# An Antibody Fv Against a BLUF Domain-Containing Protein

Target, a BLUF domain-containing protein from an unclassified Paracoccus: MECAFLLYKSRTGVQPRSAECSDILASARRRNEELHLSGYLHLEDGQFYQWLEGPEAALNQVAALIEADPRHYDMTYLWRGTQPQRMFGDWHMGFGSADPGTLFDWVVRSGVTVGDVAGFARGLLGFMLAGARQQQG

Starting Fv, numbered sequentially along each chain: VH: QVQLQQSAAELARPGASVKMSCKASGYTFTEHFMHWVKQRPGQGLEWIGYIDPSTGYTEYNQNFKDKTTLTADKSSSTAYMQLNSLTSEDSAVYYCARPDPENKKDYWGQGTLVTVSA VL: DIVLTQSPASLAVSLGQRATISCRASESLLFRGVNYLNWFQQTPGQPPKLLIYGASKLASGVPARFSGSGSGTDFSLNIHPMEEDDTAMYFCQQAYDSPMTFGGGTKLEIK

This is the structural model for those sequences.
């Protein structure tokens, strides 16, 4: 059974250790468990980066909620599609945050230039997967 | 341990094509980009492009877009580069390289020498 | 294309002394706090090896006698103290804009 996915970035004033961030994560995890979604959220330098995956109808429903959420703005989809299986199947919503520049240091090392949007999206998935693996430990 | 094993040296005539390989081992092939780099004797390095083996997505240096084709075979963990319409300017060592941002290092194949002579 | 101009083209340095190699980019390589500039070492007969990424960060396994500095358009690689194993070609490389480009190289030798 194919799995739909999306990847986006957005701007936010939310801080990684804030009550607002905790509320976002708790809400996302509860919703994703109910709708059989999985994913990973990265917060760095005032930007959210999020991968979500699962049943297409549920994913589209949640995407609409995310688009309307006032806790972020300037939302941009980086990648959408379908895939054979989940990338983050053990996570209702994984979470990572890092000091400014951490993600872009990773991207420099991957050999992805600033204007290579498709390459950035793919590198970002790799970064998130590495983050998830480190948390499973 | 991570290894990139490149195919043997090629001797070719002008106008021919060659296809070289870069066989990866010691890591999950589909999780990392594969870059290709050209080095002519006594000259610097030129970036050719990269391939994402998981999707087949490629990004090329525009100067090589009509000259080269990058492909990858997931089942054999092998990346390929084909050079078309060879001229003497294509005589060089060609490297495959895999960045490893997680471990803050890179891995390079040993190079494939291509010699184009009439 | 972004041009990287390395200087000098050739440099001879006594054991234990400091070697300094410059790389100047034709446009700024700074994006969101990161400089898209890397340094590579290549010994004869070997593939290139990453030394420095993001202008100043050491790659894994690289000795601390290597350091990188600079931002925007002007960058330097420093080797101190110079050791026999450091005899090689050194290249800067930008990953800011496609196509990624390399500097012309600097040959470093023991004086």
């Amino acid at each position: 059974m194919e799995c739909a996915f999306l990847l986006y970035k957005s701007r936010t004033g939310v801080q990684p250790r804030s009550a607002e961030c905790s509320d976002i994560l708790a809400s996302a995890r509860r919703r994703n468990e109910e709708l059989h979604l999985s994913g990973y959220l990265h917060l760095e330098d005032g930007q959210f980066y999020q991968w979500l995956e699962g049943p297409e109808a549920a994913l589209n429903q949640v995407a609409a909620l995310i688009e309307a959420d006032p806790r972020h703005y300037d939302m941009t989809y980086l990648w959408r599609g379908t895939q054979p299986q989940r990338m983050f199947g053990d996570w209702h919503m994984g979470f990572g945050s890092a000091d400014p520049g951490t993600l872009f240091d990773w991207v420099v090392r991957s050999g992805v230039t600033v204007g290579d949007v498709a390459g950035f999206a793919r590198g970002l998935l790799g970064f998130m997967l590495a983050g998830a693996r480190q948390q499973q430990g | 341990q991570v290894q990139l094993q490149q195919s043997a040296a090629e001797l070719a005539r002008p106008g021919a094509s060659v296809k070289m390989s870069c066989k990866a081992s010691g890591y999950t092939f589909t999780e990392h980009f594969m870059h290709w780099v050209k080095q002519r004797p006594g000259q610097g390095l030129e970036w050719i492009g990269y391939i994402d083996p998981s999707t087949g997505y490629t990004e090329y240096n525009q100067n090589f877009k009509d000259k080269t084709t990058l492909t990858a075979d997931k089942s054999s963990s092998t990346a390929y580069m084909q050079l078309n319409s060879l001229t003497s300017e294509d005589s060089a060592v060609y490297y495959c390289a895999r960045p490893d941002p997680e471990n803050k290092k890179d891995y390079w194949g040993q190079g494939t020498l291509v010699t184009v002579s009439a | 294309d972004i041009v990287l101009t390395q200087s000098p083209a050739s440099l001879a340095v006594s054991l234990g002394q400091r070697a300094t190699i410059s790389c100047r980019a034709s446009e700024s390589l700074l994006f969101r706090g990161v400089n898209y500039l890397n340094w590579f070492q290549q010994t004869p007969g070997q593939p290139p090896k990453l030394l420095i990424y993001g202008a100043s960060k050491l790659a894994s396994g690289v000795p601390a006698r290597f350091s990188g500095s600079g931002s925007g358009t002007d960058f330097s690689l420093n080797i101190h103290p110079m050791e026999e194993d450091d005899t090689a070609m050194y290249f800067c490389q930008q990953a800011y804009d496609s196509p990624m480009t390399f500097g012309g190289g600097t040959k470093l030798e023991i004086k």

Every structure and every verdict on binding came from prediction, not measurement.

## Heavy-chain P101R

The heavy-chain replacement P101R was strongly disfavored by the calculation relative to the starting design, which served as the baseline. This CDR-H3 proline had rested against target W106 and R109, whereas the arginine variant could not be placed reliably on the target. A long, positive side chain may have been unsuited to a site beside target R109, and removing proline may also have loosened the loop.

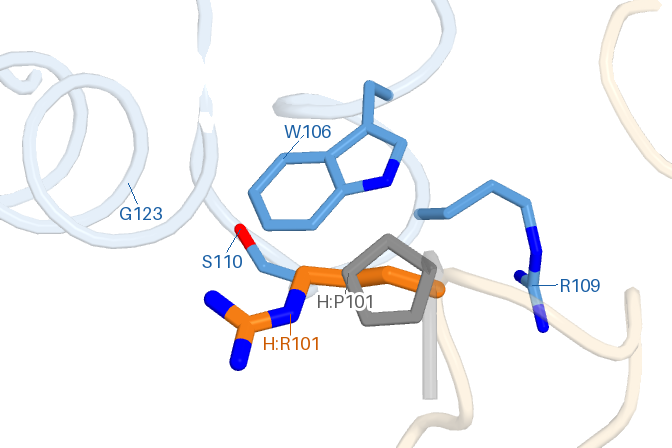
Heavy-chain P101R, with the old side chain in gray, the new one in orange, and target W106, R109, S110 and G123 in blue. In every panel, a dashed line is a polar contact in that particular model; some don't hold up in repeat predictions, and the text doesn't count them.

## Heavy-chain Y57E/P101I and light-chain K57H/A95Y

Heavy-chain Y57E/P101I with light-chain K57H/A95Y was also heavily disfavored, and gave no dependable model of the complex. In the baseline, heavy-chain Y57 lay against target A118 and R122, light-chain K57 formed a salt bridge with target D105, and light-chain A95 grazed target V108 and V112 through V114. Lost packing, lost charge pairing, crowding or removal of the proline could each have contributed.

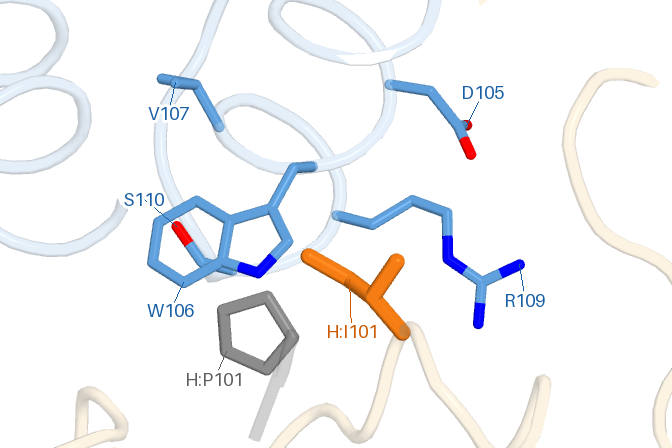
Heavy-chain P101I, shown with target W106, R109 and S110.

## Heavy-chain Y50F and light-chain V34Q/Y53L/D97Y

Combining heavy-chain Y50F with light-chain V34Q/Y53L/D97Y produced a variant that the calculation strongly disfavored. Phenylalanine lacked the hydroxyl of heavy-chain Y50, a hydrogen-bond partner of target D116. Light-chain V34 had touched target G101 and F104, light-chain Y53 had leaned on target R109, and light-chain D97 had only brushed target T113. The new arrangement was too uncertain to interpret, and no single replacement could be blamed.

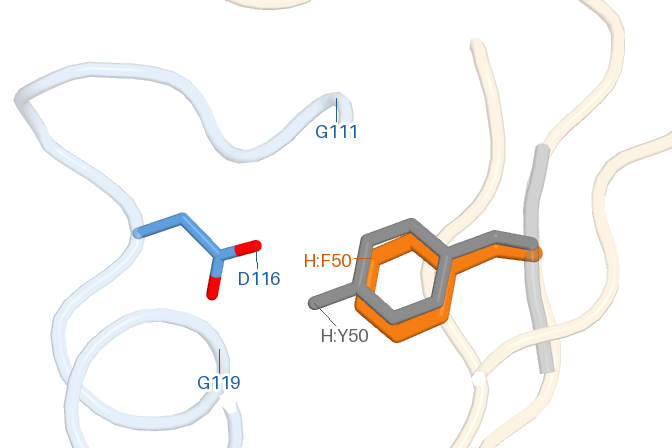
Heavy-chain Y50F, superimposed on the baseline pose, with target G111, D116 and G119.

## Heavy-chain Y50P

On its own, heavy-chain Y50P was disfavored by a wide margin. Proline could not supply the hydrogen bond from CDR-H2 to target D116, and no trustworthy pose emerged. Losing the large ring and constraining the backbone may have mattered as much as losing that bond.

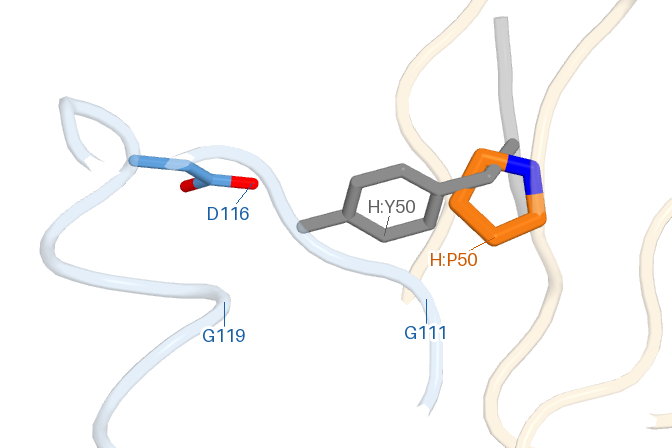
Heavy-chain Y50P beside target G111, D116 and G119.

## Light-chain F31P

Light-chain F31P, in CDR-L1, was disfavored by the calculation. Phenylalanine had covered target F104 and V114, but proline scarcely reached V114. Elsewhere, heavy-chain E102 lost its packing against target A130, as did light-chain K57 against target D105. The nonpolar patch apparently called for a larger side chain than proline.

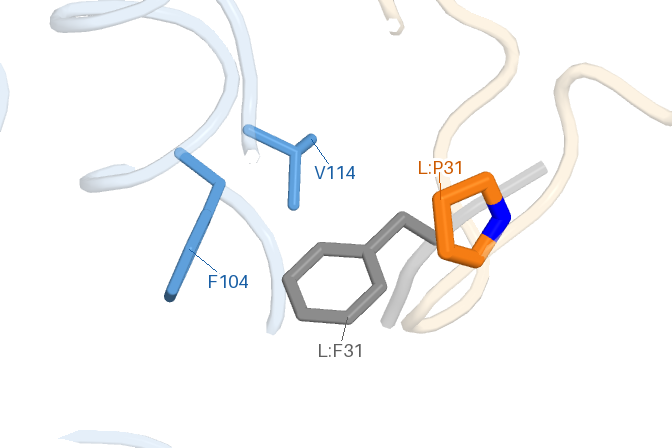
Light-chain F31P with target F104 and V114.

## Light-chain Y96N

The CDR-L3 replacement light-chain Y96N was likewise disfavored. Asparagine preserved the hydrogen bond between its backbone and that of target V114, but gave up tyrosine's packing against the valine. Heavy-chain E102 again lost its packing against target A130. In this setting, the backbone bond seemed insufficient without the accompanying nonpolar contact.

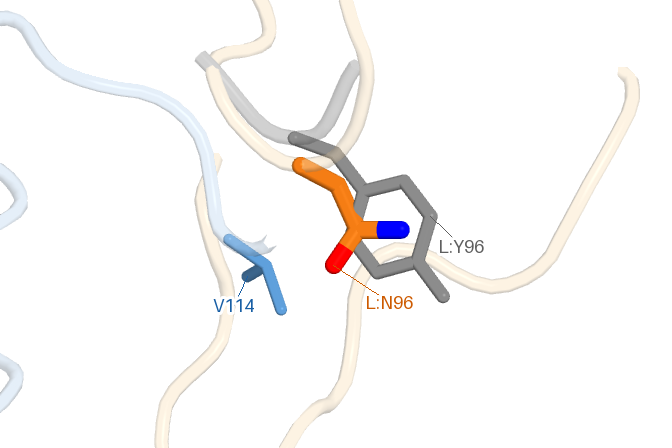
Light-chain Y96N next to target V114.

## Heavy-chain F33L/D52P/E59Q/P101Q

When heavy-chain F33L/D52P/E59Q/P101Q was tried, the calculation strongly disfavored it and yielded no reliable complex. Heavy-chain F33 had lain against target V112 and R122, and heavy-chain D52 had formed a salt bridge with that arginine. Neutralizing heavy-chain E59 might have eased repulsion from target D116, but any benefit was hidden in a variant that also removed the D52 charge and the proline at 101.

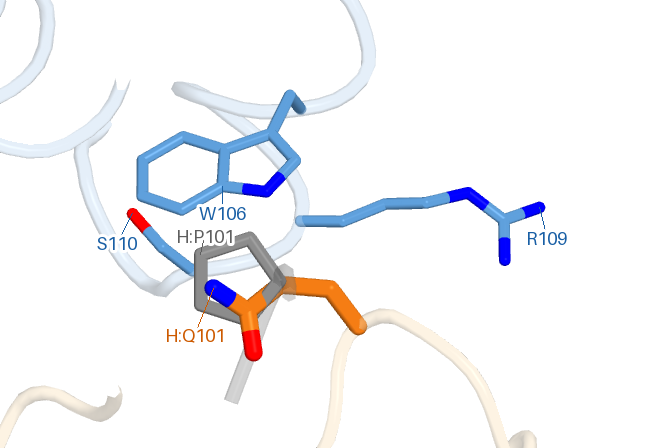
Heavy-chain P101Q with target W106, R109 and S110.

## Heavy-chain P101Y

Heavy-chain P101Y was sharply disfavored. An aromatic ring might in principle have stacked against proline's partners, target W106 and R109, yet the variant found no convincing placement. Because neutral tyrosine fared like arginine, charge alone was an unlikely explanation. Proline's compact shape or its restraint of the backbone fitted both results better.

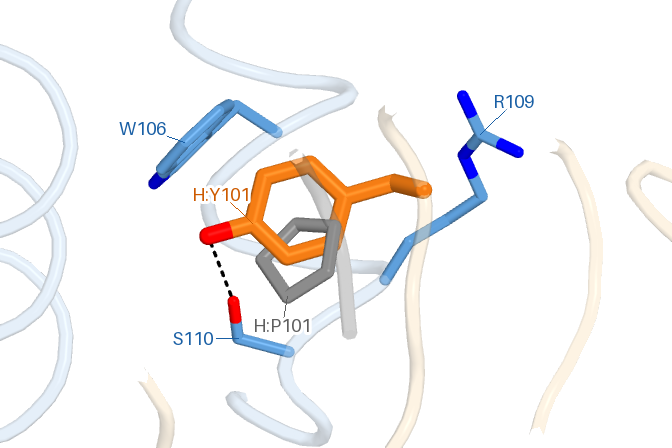
Heavy-chain P101Y alongside target W106, R109 and S110.

## Light-chain F31Y

Light-chain F31Y was favored by the calculation and became the baseline. Unlike proline, tyrosine kept the aromatic packing on target F104 and V114. New packing appeared elsewhere, between heavy-chain F33 and target G119, heavy-chain K104 and target R109, and light-chain V34 and target D105.

The added hydroxyl had no evident partner, so a small resettling of the interface may have been responsible. A close approach between the positive charges of light-chain R32 and target R11 also disappeared, although that had happened in the disfavored F31P and Y96N variants too.

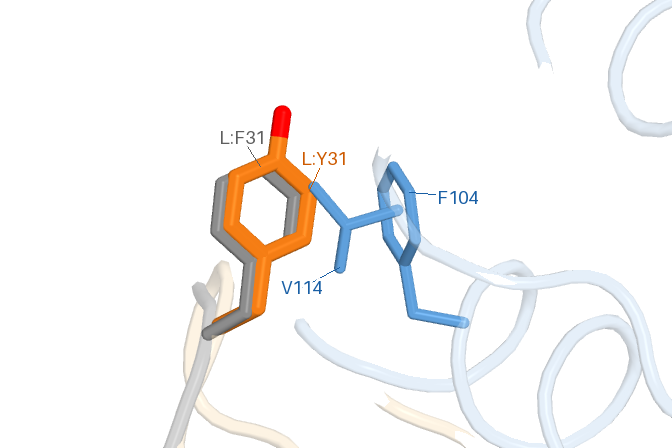
Light-chain F31Y with target F104 and V114.

## Heavy-chain H35S

Against the new baseline, heavy-chain H35S was disfavored. The CDR-H1 histidine had hydrogen-bonded to the backbone of target S110 and rested on target G111. Serine, probably too short to span the gap, held no steady contact. Heavy-chain Y50 gained packing against target V112, which evidently did not compensate.

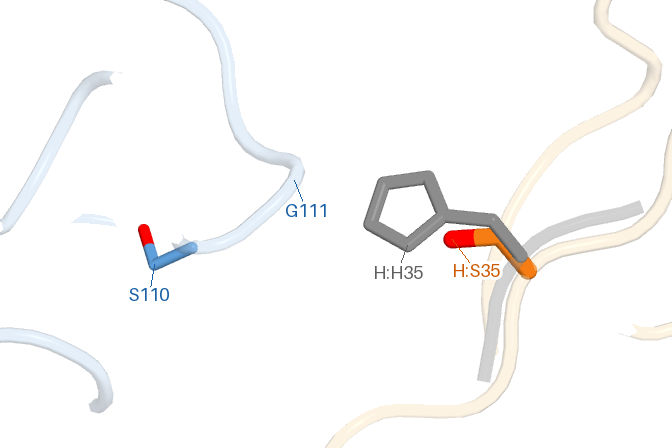
Heavy-chain H35S near target S110 and G111.

## Light-chain D97F

Light-chain D97F, in CDR-L3, proved strongly disfavored. Aspartate and phenylalanine alike only skimmed target T113. Heavy-chain E102 lost its packing against target A130, while heavy-chain H35, Y50 and P99 gained contacts along target G111 and V112. The contacts did not explain so large a penalty.

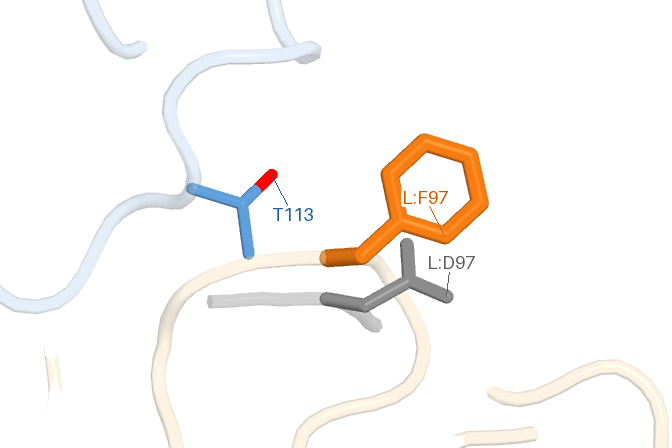
Light-chain D97F beside target T113.

## Heavy-chain P101I and light-chain Y36W/Y53L/G54Y

The variant joining heavy-chain P101I to light-chain Y36W/Y53L/G54Y was heavily disfavored, and its position on the target remained unresolved. In the baseline, heavy-chain P101 touched target W106, R109 and S110, with a backbone hydrogen bond to R109. Light-chain Y36 sat against target V107, V108 and V114, light-chain Y53 met target R109, and light-chain G54 just reached target V108. Added bulk near V108 may have caused crowding, but every earlier variant lacking this proline had also been strongly disfavored.

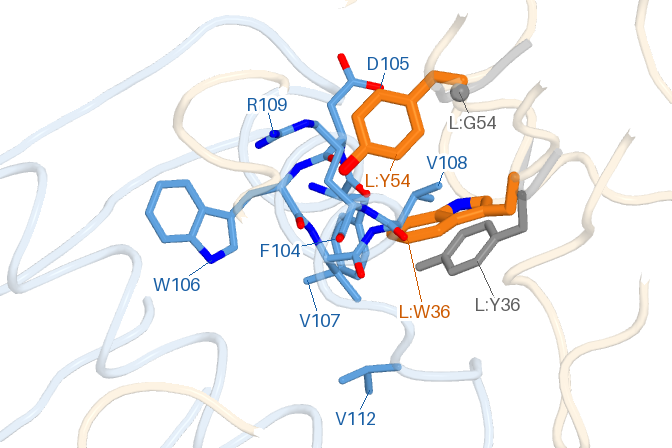
Light-chain Y36W/G54Y, superimposed on the baseline pose, with target F104 through R109 and V112.

## Heavy-chain T55D

Heavy-chain T55D was favored by the calculation and joined light-chain F31Y in the baseline. Threonine had made only glancing contact with target W79, whereas aspartate formed a salt bridge with target R122. Arginine can engage several carboxylates at once, so this CDR-H2 replacement probably reinforced the pairing already offered by heavy-chain D52 while sacrificing little.

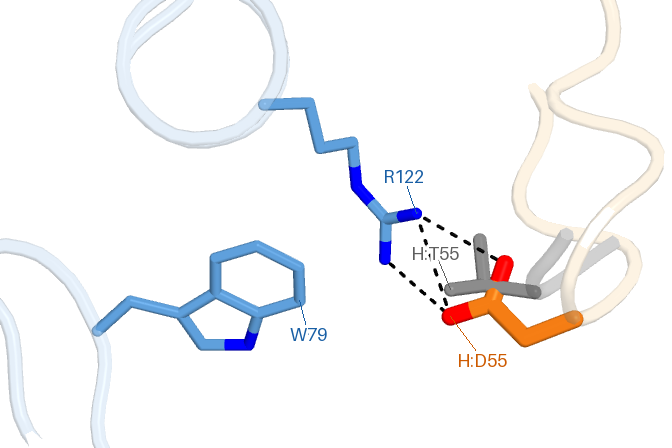
Heavy-chain T55D with target W79 and R122.

## Light-chain Y36L

Light-chain Y36L, in CDR-L1, was disfavored. Leucine retained the contact with target V108 and picked up F104, but let go of V107 and V114. Added packing of heavy-chain Y50 on target V112 and heavy-chain P101 on target S110 did not offset the change. Hydrophobicity alone seemed inadequate where a broad ring had spanned the cluster of valines.

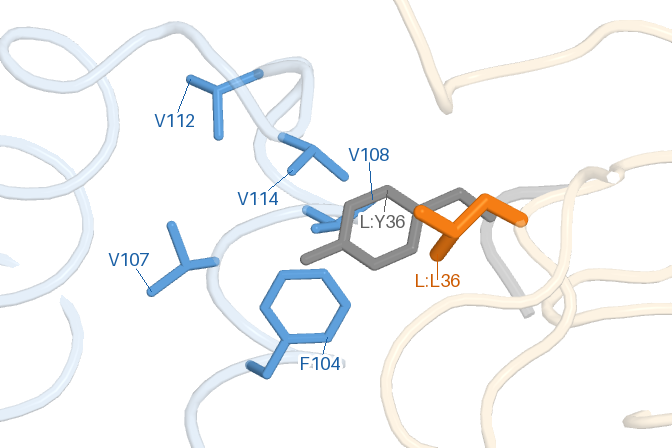
Light-chain Y36L among target F104, V107, V108, V112 and V114.

## Heavy-chain H35S/Y50W and light-chain Y36F/S98N

Heavy-chain H35S/Y50W with light-chain Y36F/S98N was favored by the calculation, and the whole set was kept. Heavy-chain W50 exchanged tyrosine's hydrogen bond to target D116 for packing against target V112, G119 and R122. Light-chain N98, where serine had hardly met target T113, hydrogen-bonded to both T113 and D116, perhaps taking over that polar role. Light-chain F36 held on to target V107, V108 and V114 and added F104, consistent with a nonpolar ring suiting this patch.

Heavy-chain S35 only grazed target G111, and light-chain Y96 lost its packing and backbone bond with target V114. Meanwhile, heavy-chain P99 and P101 gained packing on target G111 and S110, respectively, and light-chain R32 hydrogen-bonded to the backbone of target D45. No replacement could be credited individually. Having been disfavored alone, H35S was either a cost that the others outweighed or a way of making room for the tryptophan.

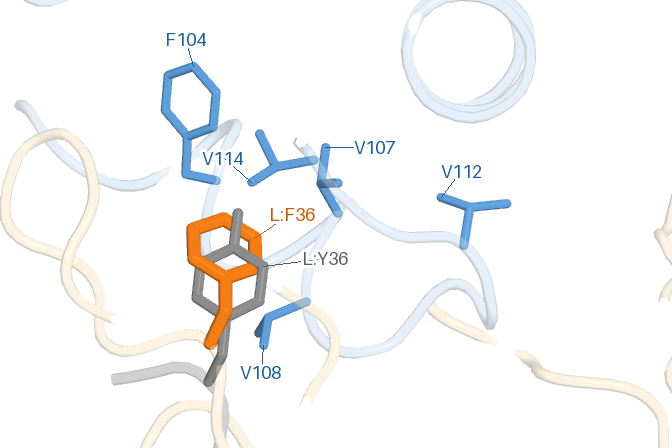
Light-chain Y36F among target F104, V107, V108, V112 and V114.

## The resulting design

The best design carried heavy-chain H35S/Y50W/T55D and light-chain F31Y/Y36F/S98N. The calculation strongly favored it over the start, and its interface was predicted with confidence.

Final Fv: VH: QVQLQQSAAELARPGASVKMSCKASGYTFTEHFMSWVKQRPGQGLEWIGWIDPSDGYTEYNQNFKDKTTLTADKSSSTAYMQLNSLTSEDSAVYYCARPDPENKKDYWGQGTLVTVSA VL: DIVLTQSPASLAVSLGQRATISCRASESLLYRGVNFLNWFQQTPGQPPKLLIYGASKLASGVPARFSGSGSGTDFSLNIHPMEEDDTAMYFCQQAYDNPMTFGGGTKLEIK

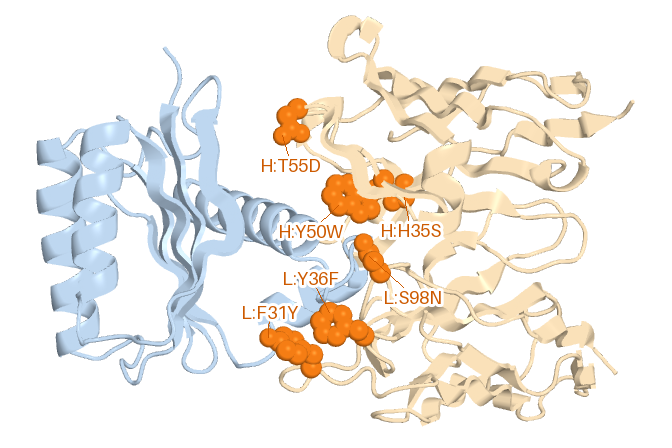
The whole final complex, with the target in pale blue, the binder in pale orange and the side chains that differ from the start as orange spheres.

## What the target asked of a binder

The predictions favored aromatic cover for the nonpolar patch of target F104, V107, V108 and V114, supplied by light-chain Y31 and F36. Around target R122, they favored acidic side chains at heavy-chain 52 and 55, set among rings at heavy-chain 33, 50 and 57. Beside target W106 and R109, they consistently preferred proline at heavy-chain 101.

The best model also placed light-chain N98 as a hydrogen-bond partner for target T113 and D116, and paired heavy-chain E102 with target R133 and light-chain K57 with target D105. None of those side chains was tested alone. The backbones of light-chain A95 and Y96 bonded to those of target V114 and G115.

The predictions weighed against replacing heavy-chain P101, introducing proline at heavy-chain 50 or light-chain 31, trading the rings at light-chain 36 or 96 for smaller side chains, and putting phenylalanine at light-chain 97. Serine at heavy-chain 35 was favored only as part of a combination that included a larger ring at heavy-chain 50.